User: The target is a carboxymuconolactone decarboxylase-like domain-containing protein from Pseudomonadota: MSDNSYWDAGYAHMVRMMGPEFAKAMEVNAGSGGFAADVGKMAVEFAFGAVWSRPGLELKHRSAVVIGALIASRQPDELRNHLRFGLNNGLSVEEIQEIIIQTLPYVGFPAVSSALGVAIEVLRERGLDGGMRSAEESGLL

The starting binder is a nanobody: QVQLVESGGGLVQVGGSLRLSCVVSGSVSRILVVGWYRQAPGKRREMVADIIVDTSINYAGSVKGRFTISRDNAKKTSYLQMNNVKPEDTGVYYCRLYSYDDYWGQGTQVTVSS

The predicted pose of the binder on its target:
């Protein structure tokens, strides 16, 4: 039936998580032959098609794992993306808050403070921030 | 040329059941995602259930355990079985099919009365 099930599964996850316009842009880039286009193809096939597609863990829990890893590795740009994806996968504002808090004993306050700043920005763009202020906005950092 | 036609909507009493159908007409090569969304007046369209083909079946938390999505590939049809409906399930229900192009139906009204 499917000749490249990893690509199809990965693309389907991208459409669901990121929207069809982003997924189409990635498809165009992956097929372009341009600078490092194969990295985009590997992201679709391997990250989304082979890993995100696995049974045994719900999509929102997979997002929680990725968010935790990105907080620990101090990757704010990718954290911003995966907070957006986590909301699309069904994480609530409260669940995002608890995910960030859960990392505190293991990554420390500076990493958590940075993550809170990113999270508040994402929540604001969705109208979900409820008047939150980051540590920087409150003068704490 | 590809059209999605929903049917089965209507009035249903609280606690009752309803089955929505979505038939695909036209030629579609590779189906990647099949889903049902709903929209209440003044609210954003939200996912109710979807199937990432050959991968997973996903439900919104508010309908998990009450609604079931399924598909019949031979009939090019997807179904949403709605059991134990609640007033908050009222809205326009849209089927979605993604096959590298994104297709939506025109919607079918579901109204839950007490």
């Amino acid at each position: 039936m499917s000749d490249n099930s990893y690509w199809d599964a990965g693309y389907a996850h991208m459409v669901r998580m990121m929207g069809p316009e982003f997924a189409k842009a990635m498809e165009v880039n992956a097929g372009s032959g341009g600078f490092a286009a194969d990295v985009g193809k590997m992201a679709v096939e391997f990250a989304f098609g082979a890993v995100w597609s696995r049974p045994g863990l719900e999509l929102k829990h997979r997002s929680a794992v990725v968010i935790g890893a990105l907080i620990a590795s101090r990757q704010p740009d990718e954290l911003r993306n995966h907070l957006r994806f986590g909301l699309n996968n069904g994480l609530s504002v409260e669940e995002i808050q608890e995910i960030i808090i859960q990392t505190l004993p293991y990554v420390g306050f500076p990493a958590v403070s940075s993550a809170l700043g990113v999270a508040i920005e994402v929540l604001r763009e969705r109208g979900l921030d409820g008047g939150m202020r980051s540590a920087e906005e409150s003068g704490l950092l | 040329q590809v059209q999605l036609v929903e049917s089965g909507g209507g009035l249903v009493q609280v606690g009752g059941s309803l089955r929505l159908s979505c038939v695909v007409s036209g030629s579609v090569s590779r189906i990647l995602v099949v889903g049902w969304y709903r929209q209440a007046p003044g609210k954003r369209r939200e996912m109710v259930a979807d199937i990432i083909v050959d991968t997973s079946i996903n439900y919104a938390g508010s309908v998990k355990g009450r609604f079931t999505i399924s598909r019949d590939n031979a009939k090019k049809t997807s179904y949403l079985q709605m059991n134990n409906v609640k007033p908050e399930d009222t809205g326009v229900y849209y089927c979605r099919l993604y096959s590298y192009d994104d297709y939506w139906g025109q919607g079918t009204q579901v109204t839950v009365s007490s």

Where do they meet?

Model: Mainly along the target's helical stretch from D8 to R16. With each chain numbered sequentially, without an antibody scheme, binder R30, D50 and K64 form salt bridges with target D8, R16 and E58, respectively, while the binder's CDR loops cover the helix. All structures and binding effects here come from prediction, not laboratory measurement.

User: Binder V33 in CDR1 rests on target A12, and Y100 in CDR3 hydrogen-bonds to target W7 and D8 and leans on Y11. Is the V33Y, Y100G variant stronger or weaker?

Model: Weaker, by prediction, so the start remains the working design. The variant cannot be placed reliably on the target. Tyrosine may crowd position 33, and glycine gives up the hydrogen-bonding ring at 100, but their effects cannot be separated.

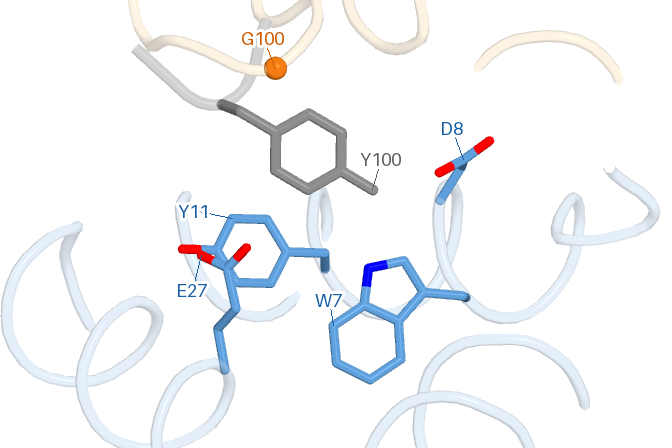
Y100G near target W7, D8 and Y11, with the old side chain gray, the new one orange and target residues blue. Here and below, any dashes link polar atoms that lie close in one sampled model; the text follows the consensus of the predictions, so the two can differ.

User: Binder Y98 in CDR3 lies against target Y11, V15 and P20. Would Y98M be preferred over the working design?

Model: Yes, it is predicted to bind better and becomes the working design. M98 contacts target V15 and R16, and the pose shifts: binder L32 trades target D8 for Y11 and V15, binder V33 moves from target A12 to R16, and binder Y100 loses its bond to target W7. Flexible methionine may let the binder settle against the helix more comfortably than a rigid ring does.

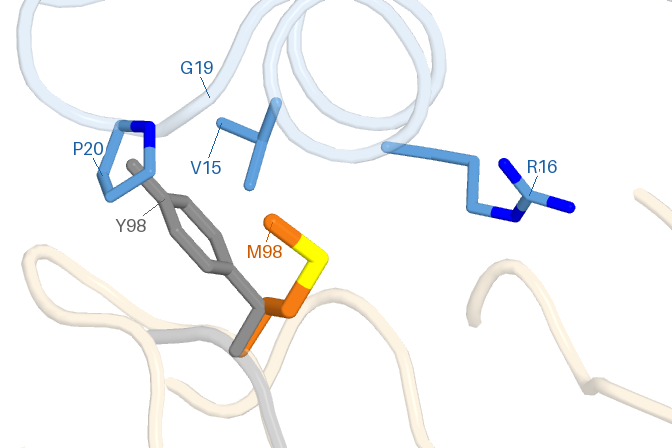
Y98M near target V15, R16 and P20, with the old binder laid onto the new pose.

User: Binder T55 in CDR2 grazes target A9, H13 and S53, and M98 sits against target V15 and R16. Does T55R with M98Y weaken or strengthen the grip?

Model: It weakens the predicted grip, leaving no dependable pose. Restoring tyrosine undoes the previous gain, which probably contributes. The long, charged arginine may also fit poorly, but it is not tested alone.

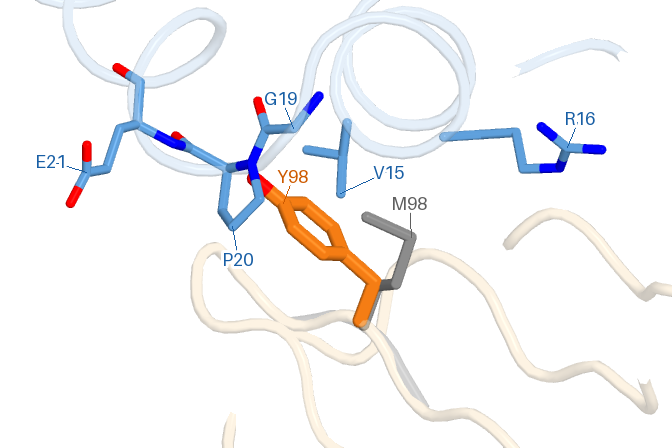
M98Y near target V15, R16 and P20, with the variant laid onto the earlier design's pose.

User: Binder I52 in CDR2 covers target A12, H13 and R16, and D102 in CDR3 meets target P20. What happens with I52T and D102I?

Model: Predicted binding decreases, so both are dropped. I102 still meets target P20, but T52 keeps only target A12 and H13. The pose shifts, and although binder D54 and S56 gain hydrogen bonds, binder L32 leaves target V15 and binder M98 leaves target R16. Smaller, more polar threonine plausibly covers the helix less well, though either mutation could be responsible.

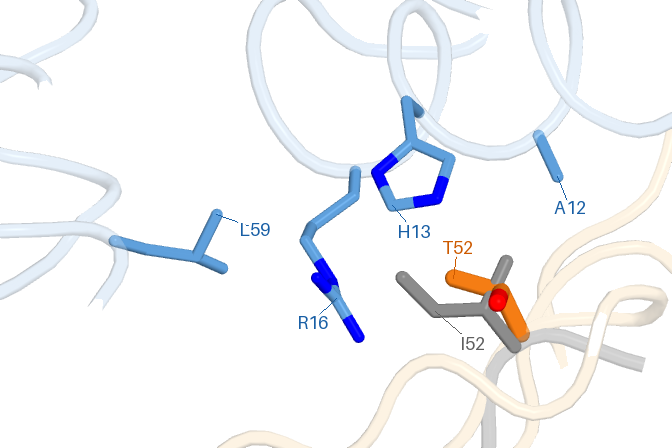
I52T beside target A12, H13 and R16.

User: Binder S56 in CDR2 just brushes target H13, and S99 in CDR3 skims target V15 and P20. Is S56D with S99D likely to hurt?

Model: Yes, it is expected to hurt. D56 gains a hydrogen bond to target H13, D99 remains peripheral, and binder Y100 loses contact with target K24. Stripping water from the added charges may cost more than the bond returns.

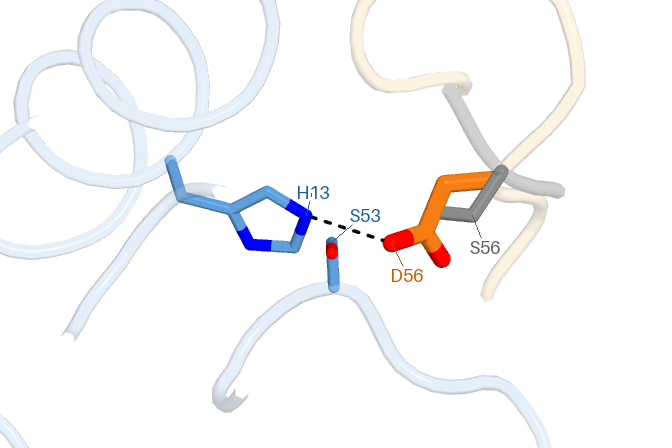
S56D beside target H13 and S53.

User: Suppose binder S56, with its light touch on target H13, gets the single mutation S56I. Is that an upgrade?

Model: No, a predicted downgrade. No trustworthy pose emerges, so contacts cannot explain it. A bulky, branched side chain may not suit this part of CDR2.

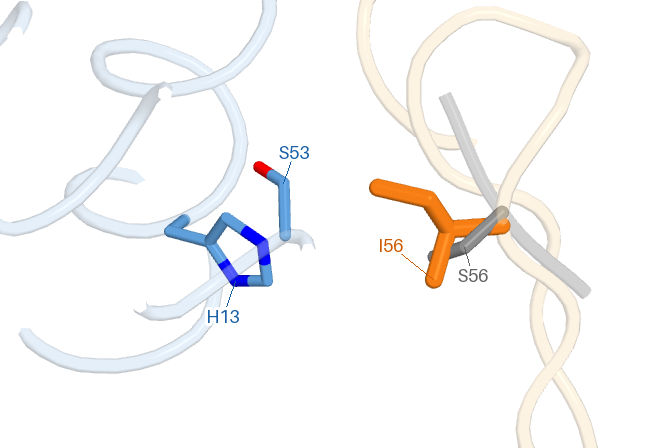
S56I near target H13 and S53.

User: Binder V33 rests against target R16, and S56 still brushes target H13. Is the V33L, S56G variant stronger or weaker?

Model: Weaker in the prediction. L33 keeps target R16, while G56 makes no lasting contact. The binder shifts, losing contacts with target V15, P20 and K24 and bringing its R44 near target R126, a likely repulsion. Either extra bulk at 33 or a looser backbone at 56 could drive that movement.

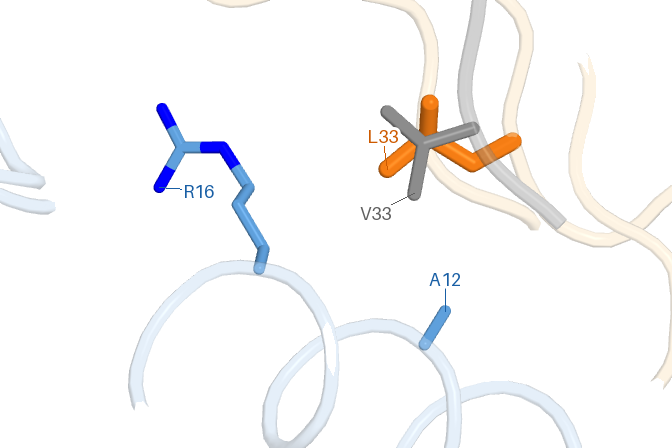
V33L beside target A12 and R16.

User: Binder L32 in CDR1 lies across target Y11, A12 and V15, and D101 in CDR3 hardly reaches target P20. Would L32Y with D101S be preferred?

Model: Yes, its computed binding is better, and both mutations join the working design. Y32 keeps the same partners and S101 stays marginal. Binder T55 settles against target A9, while binder Y100 loses target K24. A broad ring may cover this hydrophobic patch more fully, but removing the charge at 101 could matter too.

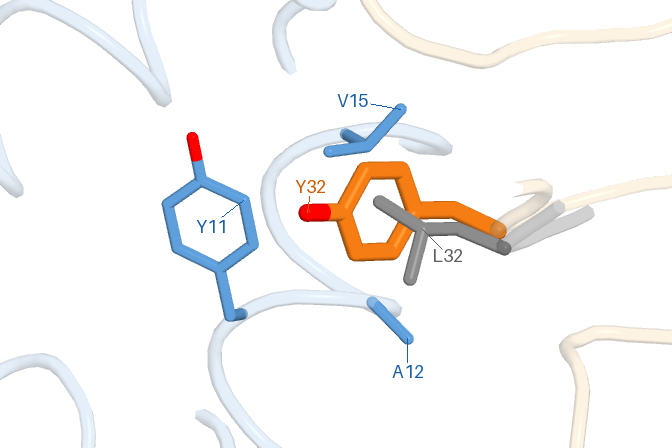
L32Y beside target Y11, A12 and V15.

User: Binder V34 in CDR1 has no steady target contact, and S56 grazes target H13. Does V34I with S56I weaken or strengthen the grip?

Model: It weakens the modelled grip. I34 stays out of contact, I56 reaches target S53, and binder M98 and Y100 pick up target P20 and Y11, respectively. However, binder T55 comes away from target A9 and H13, which may outweigh those gains.

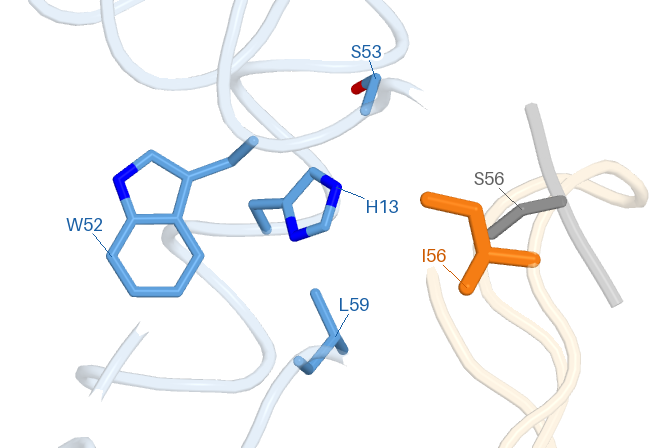
S56I near target H13, W52, S53 and L59.

User: Binder V53 in CDR2 only skims target A12, and Y100 now only skims target P20. What happens with V53I and Y100D?

Model: Predicted binding increases, and the working design takes both. Each new residue touches its partner just as lightly, so the contacts do not explain the gain. Aspartate might benefit from nearby target K24, but no salt bridge appears, and neither mutation is isolated.

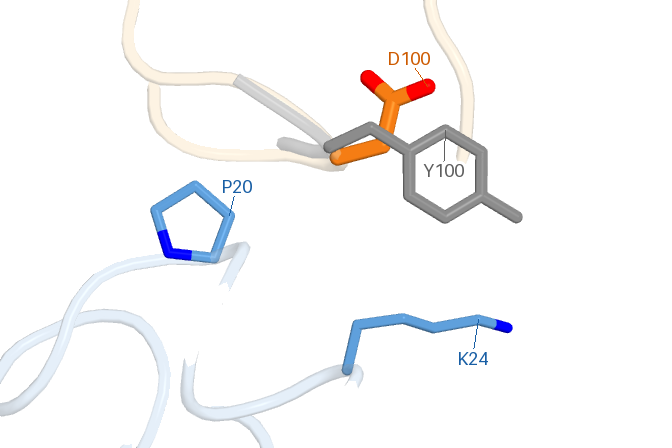
Y100D near target P20 and K24.

User: In this working design, binder S56 still just reaches target H13. Is S56I likely to hurt here?

Model: Yes, the predicted loss is large. I56 presses against target H13 and S53, and binder I53 closes on target A12. But binder T55 loses its contacts with target A9 and H13, including a hydrogen bond to H13. Isoleucine seems to gain its contacts at its neighbor's expense.

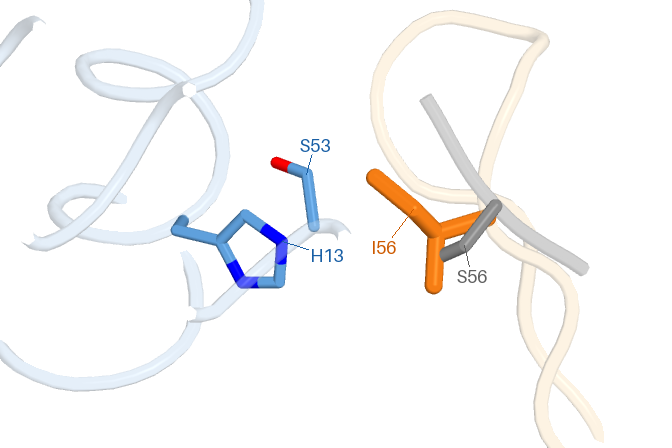
S56I beside target H13 and S53.

User: Binder I52 spans target A12, H13 and R16. Would swapping in I52S be an upgrade?

Model: No, a large predicted downgrade, with no reliable placement on the target. Together with the threonine variant, this suggests that position 52 needs enough hydrocarbon to cover the helix and the stem of target R16.

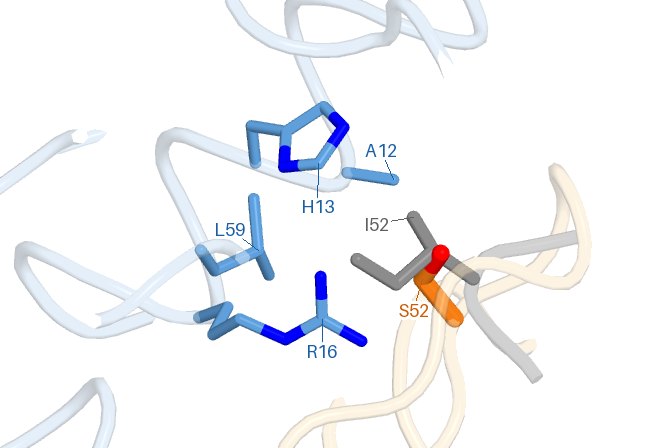
I52S near target A12, H13 and R16.

User: Binder D50 in CDR2 forms a salt bridge with target R16. Is D50S stronger or weaker?

Model: Far weaker by prediction, and the pose becomes uncertain. Serine is short and neutral, so it cannot replace the charge pairing, which probably anchors the binder.

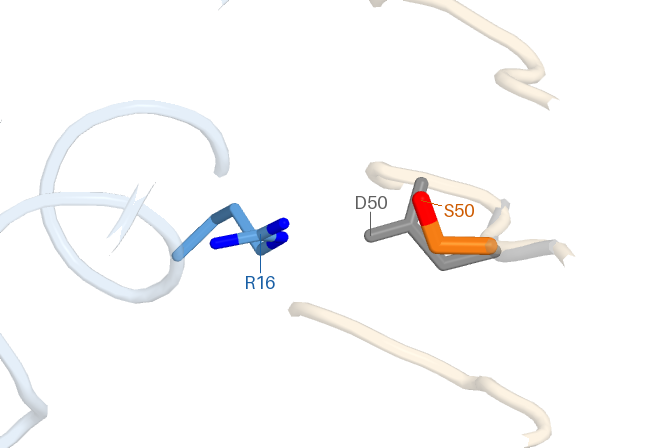
D50S near target R16, with the variant laid onto the earlier design's pose.

User: Binder Y32 covers target Y11, A12 and V15, while S56 brushes target H13. Would Y32L with S56I be preferred?

Model: No, the working design is predicted to bind far better. L32 keeps the same partners, I56 meets target S53, and binder I53 gains target D8 and A9, but binder T55 again loses target A9 and H13. S56I alone already causes a large drop, so this says little about leucine versus tyrosine.

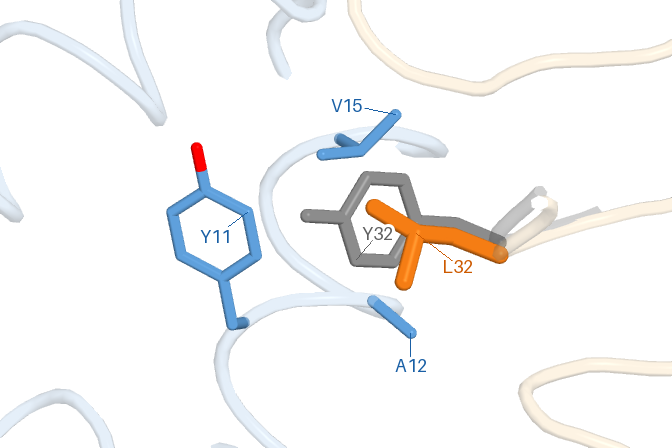
Y32L beside target Y11, A12 and V15.

User: Binder D102 now makes only glancing contact with target P20. Does D102T weaken or strengthen the grip?

Model: Neither, the predicted grip is essentially unchanged, so D102 stays. T102 is equally marginal, and binder D50 lies a little more snugly against target R16. This edge position seems not to need its charge.

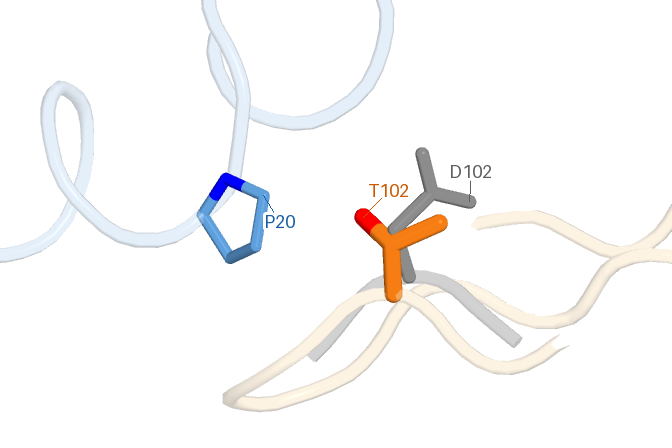
D102T near target P20.

User: Which design comes out best overall?

Model: The one carrying L32Y, V53I, Y98M, Y100D and D101S: QVQLVESGGGLVQVGGSLRLSCVVSGSVSRIYVVGWYRQAPGKRREMVADIIIDTSINYAGSVKGRFTISRDNAKKTSYLQMNNVKPEDTGVYYCRLMSDSDYWGQGTQVTVSS

It is predicted to bind far better than the start, with moderate confidence in the modelled interface.

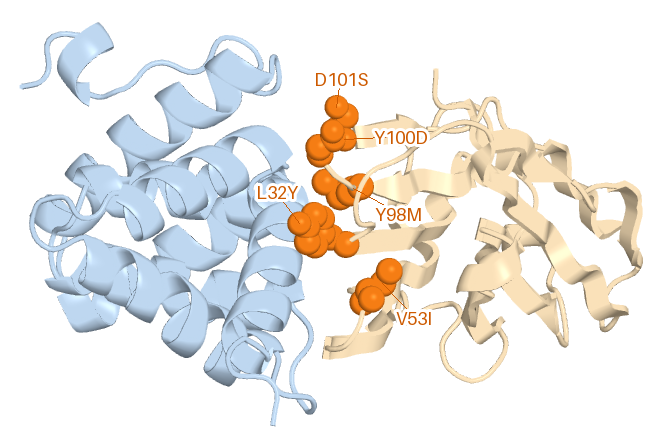
The final complex, with the target pale blue, the binder pale orange and side chains that differ from the start as orange spheres.

User: What does this target want from a binder?

Model: The predictions favor hydrophobic cover for its helix, supported by charge pairs. Target R16 is central, calling for an acid at binder position 50 and nonpolar side chains around it: isoleucine at 52, valine at 33 and flexible methionine at 98. Single mutations support the choices at 50, 52 and 98. Binder Y32 covers target Y11, A12 and V15, though its benefit is not isolated, and binder T55 hydrogen-bonds to target H13. Binder R30 and K64 pair with target D8 and E58, but are never varied. Neither is binder R96, whose charge sits close to target R16 and may be a liability.

The predictions argue against removing the acid at 50, putting small polar residues at 52 or restoring tyrosine at 98. They also favor keeping serine at 56, since every variant replacing it fares worse. Above all, avoid isoleucine there, whose added contacts appear to displace binder T55 from the helix.